# Designing a nanobody against an anti-sigma factor antagonist

The target is an anti-sigma factor antagonist from an unclassified Kitasatospora, and the binder is a nanobody.

Target sequence: MSDTPGREIAAVVRETGTGPVIEVSGDLDIDQVDVLHAVFNQVLLRTPAPSVVLVDLWAVPFCDSSGLNELLRARLQAEQRGTLLALARPSRQVVRLLDVTGTDQVFEVTEGPPARSA

Starting nanobody sequence: EVQLVESGGGLVQPGGSLRLSCAASGRIDDVVRMGWYRQAPGKGRELVAGITVLIGLTGYADSVKGRFTISRDNAKNTLYLQMNSLRPEDTAVYYCAFVSLGFDGGDPYLHPYWGQGTLVTVSS

A model of the two together, with the target as the first chain:
């Protein structure tokens, strides 16, 4: 199942008024984490450092220990740069992972970016 | 298959100190928590001190705060408990635990590995 041909993993940066939003899709596991790692470096090493970066997890149905470790690494990198890295719209599986591991204590988690006014 | 081995227990007078050690016999993947538990005669097992491995936070039972210190040596994969100002009520079998993260159908769960325990007796 995890080796299904043709499944794409994407981490796309969208610029917003509050800063970069990294939109992640697919499973965050050992096979996919390098894609996210590269995008984190692209965003978190900018000069000047962004004040806030959102990682939008709406399209991430599953995250394992490799994915979690990458999120934690990115959080540490952000902290060293004075950047607030926040997780937006994690799935129930991701929320449960953060809870059972106790890592929910170190992430800002949000329901999502504000909806646009009609 | 993988076993945790505790050492450093013994008989000590009130006010004394002991240092407990815990080492794993092999590799345990995805350890997310490590801790010391104790079980006094006729009582349930209780958490004494713990480390959240991924973020390095420590926590202590109120009964041992300020007297016990948990620490680890990442290079040797060894967990320690420094026990100072020991009291008779600290008498118990002390157990080391490493807790790994697993998944069942995508759902995360925790799997503890336990040591066999080391007896600490605090008596005059």
């Amino acid at each position: 199942m995890s080796d299904t041909p043709g499944r794409e993993i994407a981490a796309v940066v969208r610029e917003t008024g509050t800063g970069p939003v990294i939109e992640v899709s697919g499973d965050l596991d050992i096979d996919q984490v390098d894609v996210l790692h590269a995008v984190f470096n692209q965003v978190l090493l900018r000069t000047p450092a962004p004040s806030v970066v959102l990682v939008d997890l709406w399209a991430v149905p599953f995250c394992d220990s490799s994915g979690l470790n990458e999120l934690l690494r990115a959080r540490l990198q952000a902290e060293q740069r004075g950047t607030l890295l926040a997780l937006a719209r994690p799935s129930r599986q991701v929320v449960r992972l953060l809870d059972v591991t106790g890592t929910d204590q170190v992430f800002e988690v949000t329901e999502g970016p504000p909806a646009r006014s009609a | 298959e993988v076993q945790l081995v505790e050492s450093g227990g013994g008989l000590v007078q009130p006010g004394g100190s002991l240092r407990l050690s815990c080492a794993a016999s092999g590799r345990i993947d995805d350890v997310v928590r490590m801790g010391w538990y104790r079980q006094a005669p006729g009582k349930g097992r209780e958490l004494v001190a713990g480390i959240t491995v991924l973020i390095g936070l420590t926590g202590y039972a109120d009964s041992v705060k300020g007297r016990f210190t948990i620490s680890r040596d990442n290079a040797k994969n060894t967990l320690y408990l420094q026990m100072n100002s020991l009291r008779p009520e600290d008498t118990a079998v002390y157990y080391c635990a490493f807790v790994s993260l697993g998944f069942d159908g995508g759902d995360p769960y925790l799997h503890p590995y336990w040591g066999q325990g080391t007896l600490v007796t605090v008596s005059s």

Every structure and every effect described here is computed, with effects judged from scores of the modelled interface; nothing was measured in a laboratory. Residues are numbered sequentially along each chain.

## 1. Pro108Tyr

Proline 108 sits in CDR3 of the nanobody, where it packs against the target's Arg96, Leu97 and Val100. What happens when this compact side chain becomes a large aromatic one, through Pro108Tyr?

Predicted affinity is much lower, and the parent stays as it is. The model no longer finds a placement for the nanobody that it trusts, so no new contacts can be read with confidence. A likely reason is size: tyrosine is much bulkier than proline, and this spot against the target may have little room to spare.

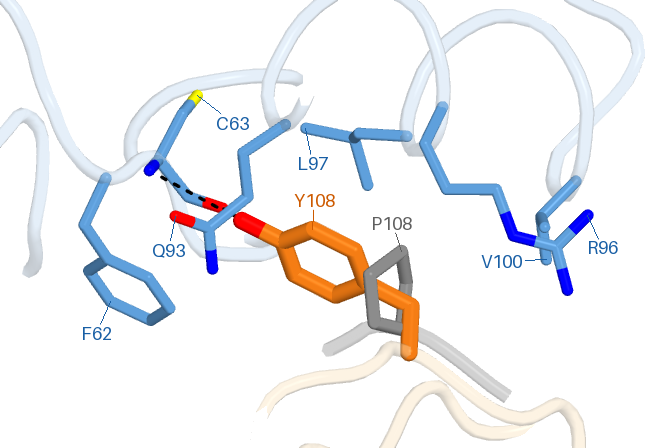
Close-up of Pro108Tyr, with the old side chain in gray, the new one in orange and target residues including Arg96, Leu97 and Val100 in blue. Only one of the repeated predictions is pictured each time, with dashes for its possible hydrogen bonds; the text counts only contacts that most of the models share.

## 2. Leu57Arg

Leucine 57, in CDR2, makes no steady contact with the target. Does it matter if this greasy side chain is exchanged for a long, positively charged one, in Leu57Arg?

Predicted binding is improved, and the mutation is carried forward into a new parent. Arg57 itself only grazes the target's Val106, while the nearby binder residue Leu54 now also packs on the target's Thr101. Those contacts are a modest explanation at best. Arginine may simply suit a position at the rim, where a leucine gains little from being greasy.

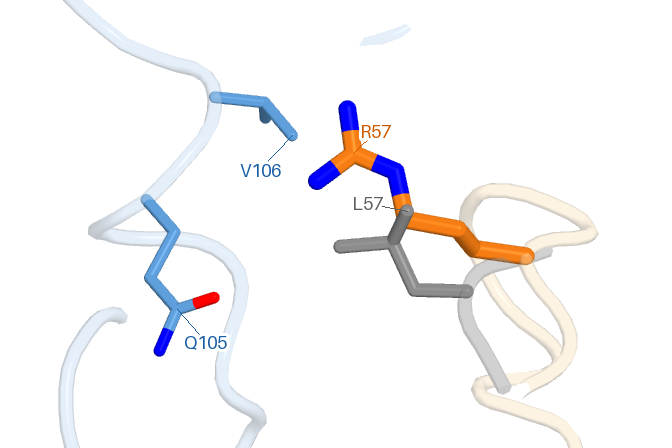
Close-up of Leu57Arg beside the target's Gln105 and Val106.

## 3. Leu110Trp

Leucine 110 lies near the end of CDR3 and packs on the target's Val100. Tryptophan is also hydrophobic, but far larger. Can Leu110Trp make more of the same contact?

The model says no: predicted affinity is much lower, and the parent is kept. The complex loses its well-defined arrangement, which leaves no dependable contacts for Trp110. The extra bulk is the probable problem, since the greasy character of the side chain is retained.

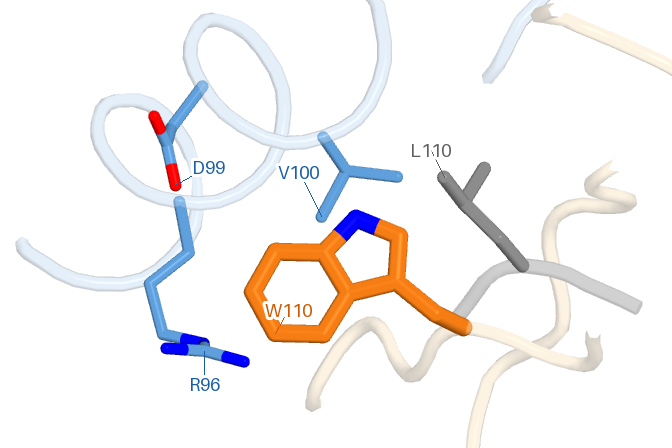
Close-up of Leu110Trp near the target's Arg96, Asp99 and Val100.

## 4. Pro108Arg

Back at position 108 in CDR3, the parent's proline packs on the target's Arg96 and Leu97. How does the interface respond to a long, charged side chain here, in Pro108Arg?

Predicted binding is strongly reduced, so the parent is unchanged. Once more the modelled complex is too uncertain to show where the new side chain goes. Arginine, like tyrosine, is much larger than proline, and it also brings a positive charge close to the target's own Arg96, which probably makes matters worse.

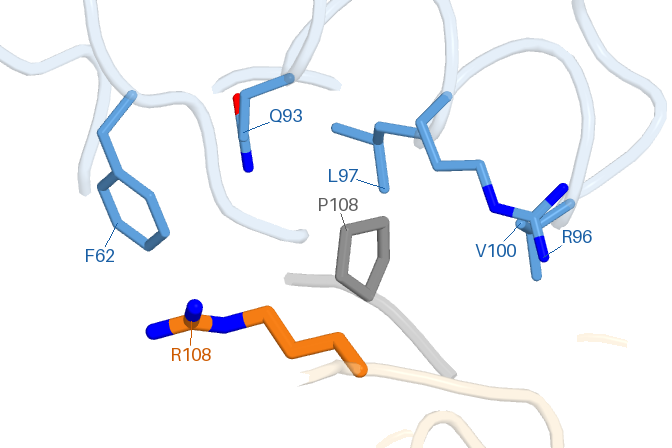
Close-up of Pro108Arg, laid onto the earlier design's pose, near the target's Gln93, Arg96 and Leu97.

## 5. Arg33Ile

Arginine 33, in CDR1, uses its side chain to hydrogen-bond to the backbone of the target's Val100. Is a hydrophobic side chain an adequate substitute, as in Arg33Ile?

Predicted affinity drops by a large margin, and the design is set aside. No reliable pose remains. Isoleucine's side chain cannot form hydrogen bonds, so the loss of that link to the target's backbone is a natural suspect.

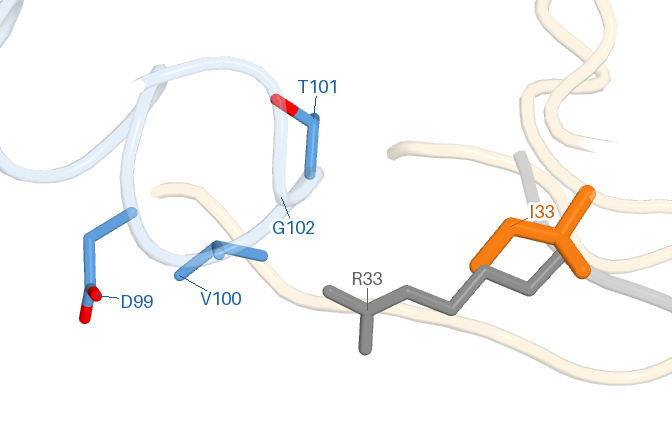
Close-up of Arg33Ile near the target's Asp99, Val100, Thr101 and Gly102.

## 6. Asp30Asn with Leu54Phe

This design changes two binder residues at once. Aspartate 30, in CDR1, hydrogen-bonds to the target's Ser65 and packs against it. Leucine 54, in CDR2, packs on the target's Leu68, Leu72, Thr101 and Thr103. What do Asp30Asn, which removes a charge, and Leu54Phe, which adds an aromatic ring, do together?

Together they leave predicted binding far weaker, and neither goes forward. The model offers no confident arrangement for either new residue. Phenylalanine may be too large for the place leucine fills, but the two mutations are never separated, so the blame cannot be assigned.

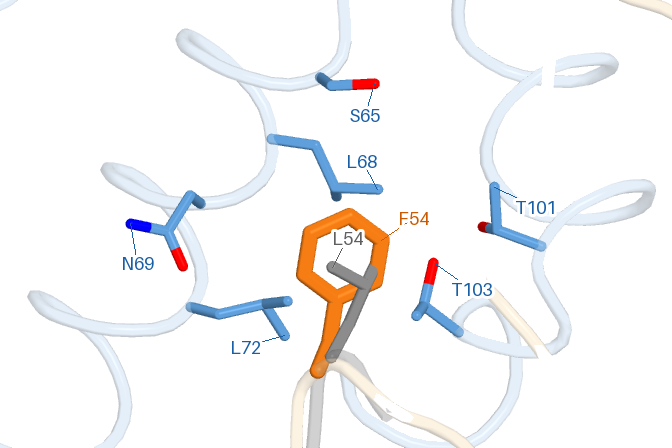
Close-up of Leu54Phe among the target's Leu68, Leu72, Thr101 and Thr103.

## 7. Leu110Pro

Position 110 in CDR3 still holds the parent's leucine, packed on the target's Val100. What if it becomes proline, a smaller and more rigid residue, in Leu110Pro?

Predicted affinity is higher, and Leu110Pro joins the parent. Pro110 keeps the packing on Val100, so the differences lie elsewhere. The binder's Val32 now packs on the target's Thr101, Thr52 packs on the target's Gly102, and Arg33 gains a hydrogen bond to the backbone of Asp99. In exchange, Asp30 loses its hydrogen bond to Ser65, and Leu101 its packing on that same serine. The gains plausibly outweigh the losses, and the compact proline seems to fit where tryptophan does not.

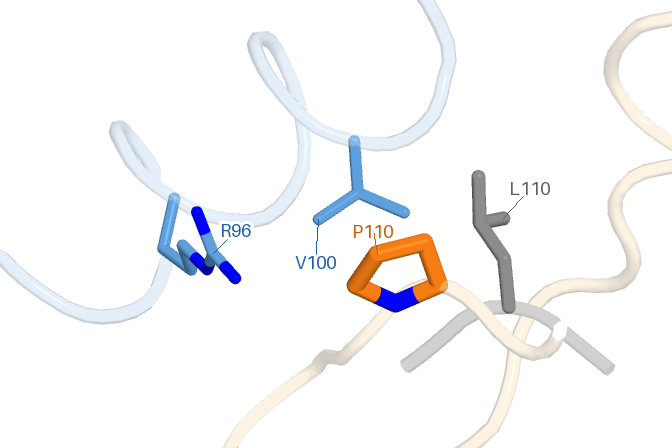
Close-up of Leu110Pro beside the target's Arg96 and Val100.

## 8. Ile55Arg

Isoleucine 55, in CDR2, packs on the target's Val106. Arginine is already present nearby, at position 57. Does a second one work here, in Ile55Arg?

Predicted binding is much reduced, and the parent stands. The nanobody's placement becomes unclear in the model. Putting a charged side chain where a hydrophobic one met a valine probably costs more than it returns. Two positions so close in sequence can evidently have quite different needs.

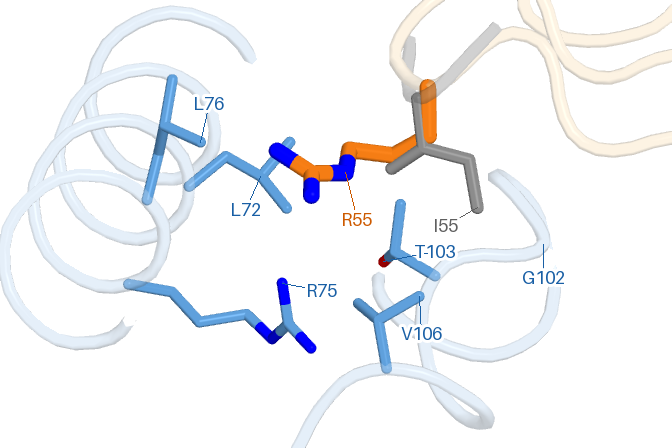
Close-up of Ile55Arg near the target's Leu72, Arg75, Thr103 and Val106.

## 9. Ile28Leu

Isoleucine 28 is in CDR1 but has no steady contact with the target. Does Ile28Leu, a swap between hydrophobic side chains of equal size, register at all?

Predicted affinity is essentially unchanged, and the parent is retained. Leu28 makes no steady contact either. A gentle change away from the interface would be expected to have little effect.

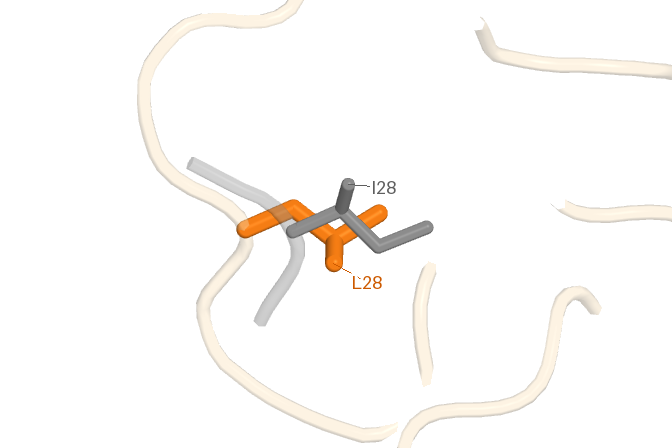
Close-up of Ile28Leu, with no target residue near enough to be drawn.

## 10. Thr52Ser

Threonine 52, in CDR2, packs on the target's Gly102. Serine keeps the hydroxyl group but lacks threonine's methyl group. How much can one methyl group matter, in Thr52Ser?

Enough to notice: predicted binding is reduced, and the mutation is not kept. Ser52 gives up the packing on Gly102 and makes only a glancing contact with the target's Thr101. The smaller side chain likely fills the space less well.

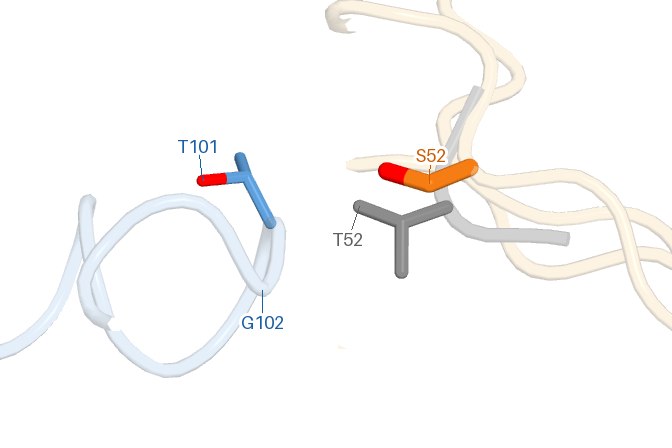
Close-up of Thr52Ser beside the target's Thr101 and Gly102.

## 11. Phe103Gly

Phenylalanine 103, in CDR3, packs on the target's Phe62, Asp64 and Leu97. What is left of the interface if that ring is removed entirely, by Phe103Gly?

Very little that the model can vouch for. Predicted affinity is much lower, the pose is no longer confident, and the parent remains. Glycine has no side chain with which to replace the lost packing, which is the likeliest cause.

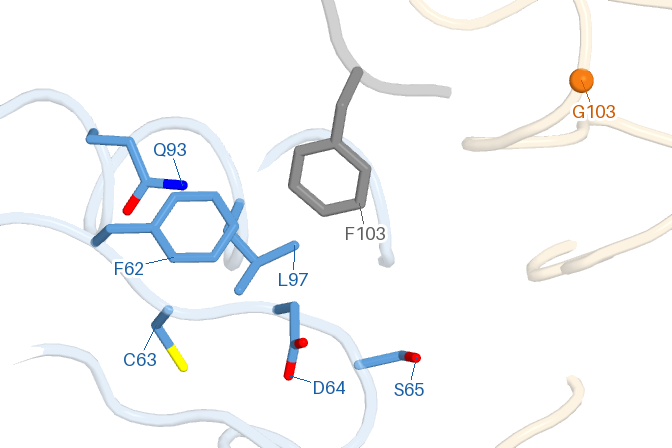
Close-up of Phe103Gly, laid onto the earlier design's pose, near the target's Phe62, Asp64 and Leu97.

## 12. Val32Phe

Valine 32, in CDR1, packs on the target's Thr101. Would a larger hydrophobic side chain reach further, in Val32Phe?

It does reach further, yet predicted binding is far weaker, and the parent is kept. Phe32 packs on both Val100 and Thr101 of the target. Asp30 regains its hydrogen bond to Ser65, Leu101 packs on that serine again, and Ile55 touches Leu72. But Arg33 loses its hydrogen bonds to the backbone of Asp99 and Val100, and Thr52 leaves Gly102. Losing the Arg33 bonds is probably the heavier cost, perhaps because the bulky ring disturbs its neighbour.

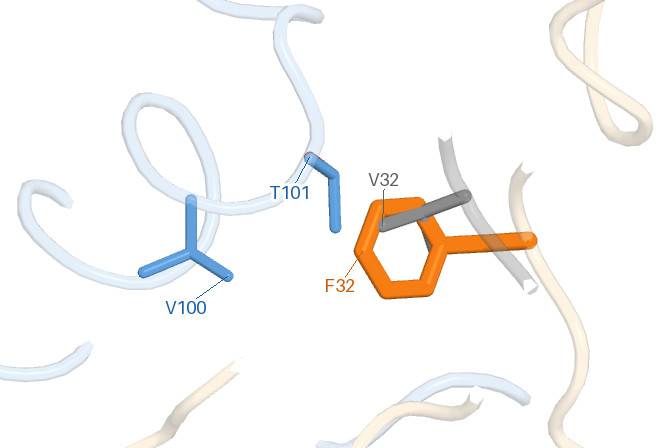
Close-up of Val32Phe beside the target's Val100 and Thr101.

## 13. Thr52Leu with Gly102Glu

Two binder residues change together here. Threonine 52, in CDR2, packs on the target's Gly102. The binder has its own glycine 102, in CDR3, which makes no steady contact with the target. What follows from Thr52Leu, which is larger and greasier, combined with Gly102Glu, which adds a negative charge?

Predicted affinity is higher, and both mutations are carried forward. Leu52 still packs on the target's Gly102, Glu102 makes no steady contact, and the binder's Ile55 now also packs on the target's Thr103. The added hydrophobic bulk at 52 may help, but the pair is never split, so the share of each is unknown.

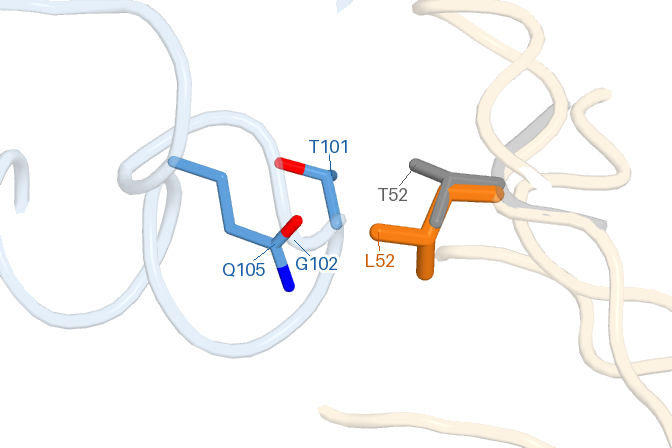
Close-up of Thr52Leu near the target's Thr101, Gly102 and Gln105.

## 14. Val53Ile

Valine 53 lies in CDR2 between two residues that touch the target, yet has no steady contact of its own. Does the slightly larger side chain of Val53Ile find one?

It does not, and predicted binding is about the same. The parent carries on unaltered. With no target contact before or after, a small hydrophobic swap has little to act on.

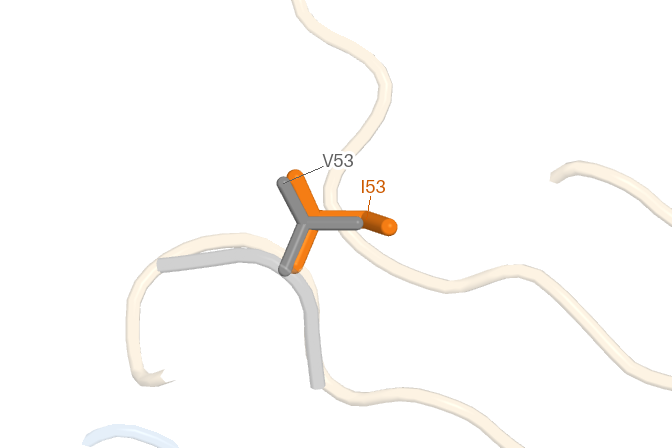
Close-up of Val53Ile, with no target residue near enough to be drawn.

## 15. Gly106Met

Glycine 106, in CDR3, hydrogen-bonds through its backbone to the target's Gln93. What does a long, flexible side chain add here, in Gly106Met?

It adds contacts, but hardly any predicted gain: affinity is computed as roughly level, and the parent is kept. Met106 retains the backbone hydrogen bond and packs on the target's Pro61 and Phe62. Why this extra packing brings no benefit is not clear from the contacts.

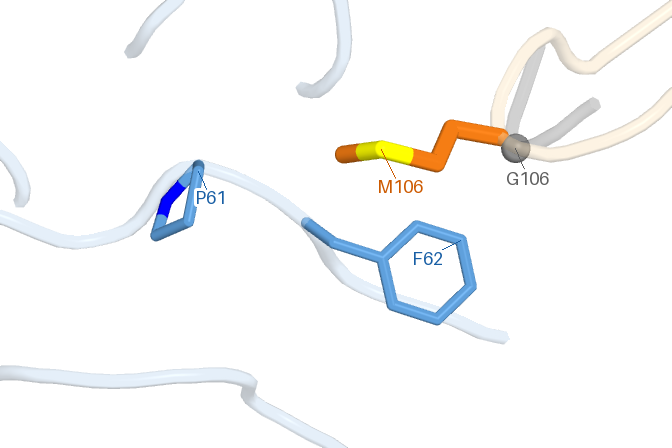
Close-up of Gly106Met beside the target's Pro61 and Phe62.

## The final design

The best design overall is the parent that emerges from Thr52Leu with Gly102Glu. It also carries Leu57Arg and Leu110Pro, and its predicted affinity is far higher than that of the starting nanobody. Confidence in its modelled interface is moderate.

Final nanobody sequence: EVQLVESGGGLVQPGGSLRLSCAASGRIDDVVRMGWYRQAPGKGRELVAGILVLIGRTGYADSVKGRFTISRDNAKNTLYLQMNSLRPEDTAVYYCAFVSLEFDGGDPYPHPYWGQGTLVTVSS

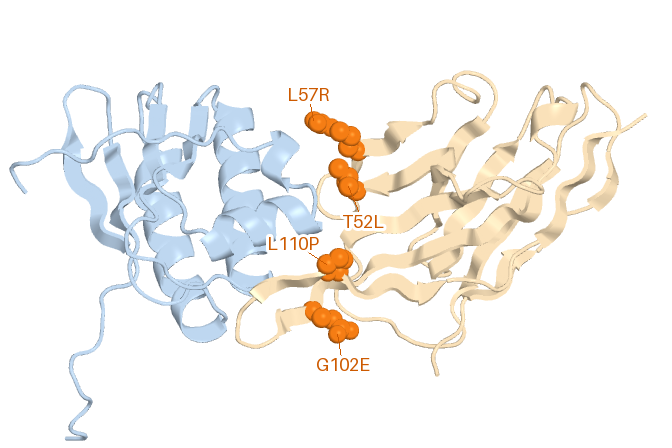
The whole final complex, with the target in pale blue, the binder in pale orange and the side chains that differ from the start as orange spheres.

## What this target wants from a binder

The predictions favor a mostly hydrophobic binding face, held in place by a few hydrogen bonds. In CDR3, Phe103 covers the target's Phe62, Asp64 and Leu97, and should stay large and aromatic, or at least not shrink to glycine. Pro108 and Pro110 sit against the stretch from Gln93 to Val100. Compact side chains are favored at both: tyrosine and arginine fare badly at 108, as does tryptophan at 110. Leu101 also packs here, on Leu97 and Thr101, but is never varied.

In CDR2, Leu54 and Ile55 meet a patch formed by Leu68, Leu72, Thr101, Thr103 and Val106. Position 55 calls for a hydrophobic residue and not arginine. Leucine looks well suited to 54, though phenylalanine was tried only alongside Asp30Asn. Position 52 seems to want more bulk than serine offers; leucine is promising, but its effect is tied to Gly102Glu. Arginine is favored at 57, where in the final model it packs on and hydrogen-bonds to the target's Gln105.

In CDR1, Arg33 is worth protecting for its hydrogen bonds to the backbone of Asp99 and Val100. Its neighbour Val32 is better left small, since phenylalanine gains contacts while those bonds disappear. Conservative changes at 28 and 53 matter little, and 106 tolerates methionine while its backbone keeps hold of Gln93. In general, the predictions advise against oversized side chains in tight places, charge in hydrophobic ones, and counting new contacts without checking what is lost.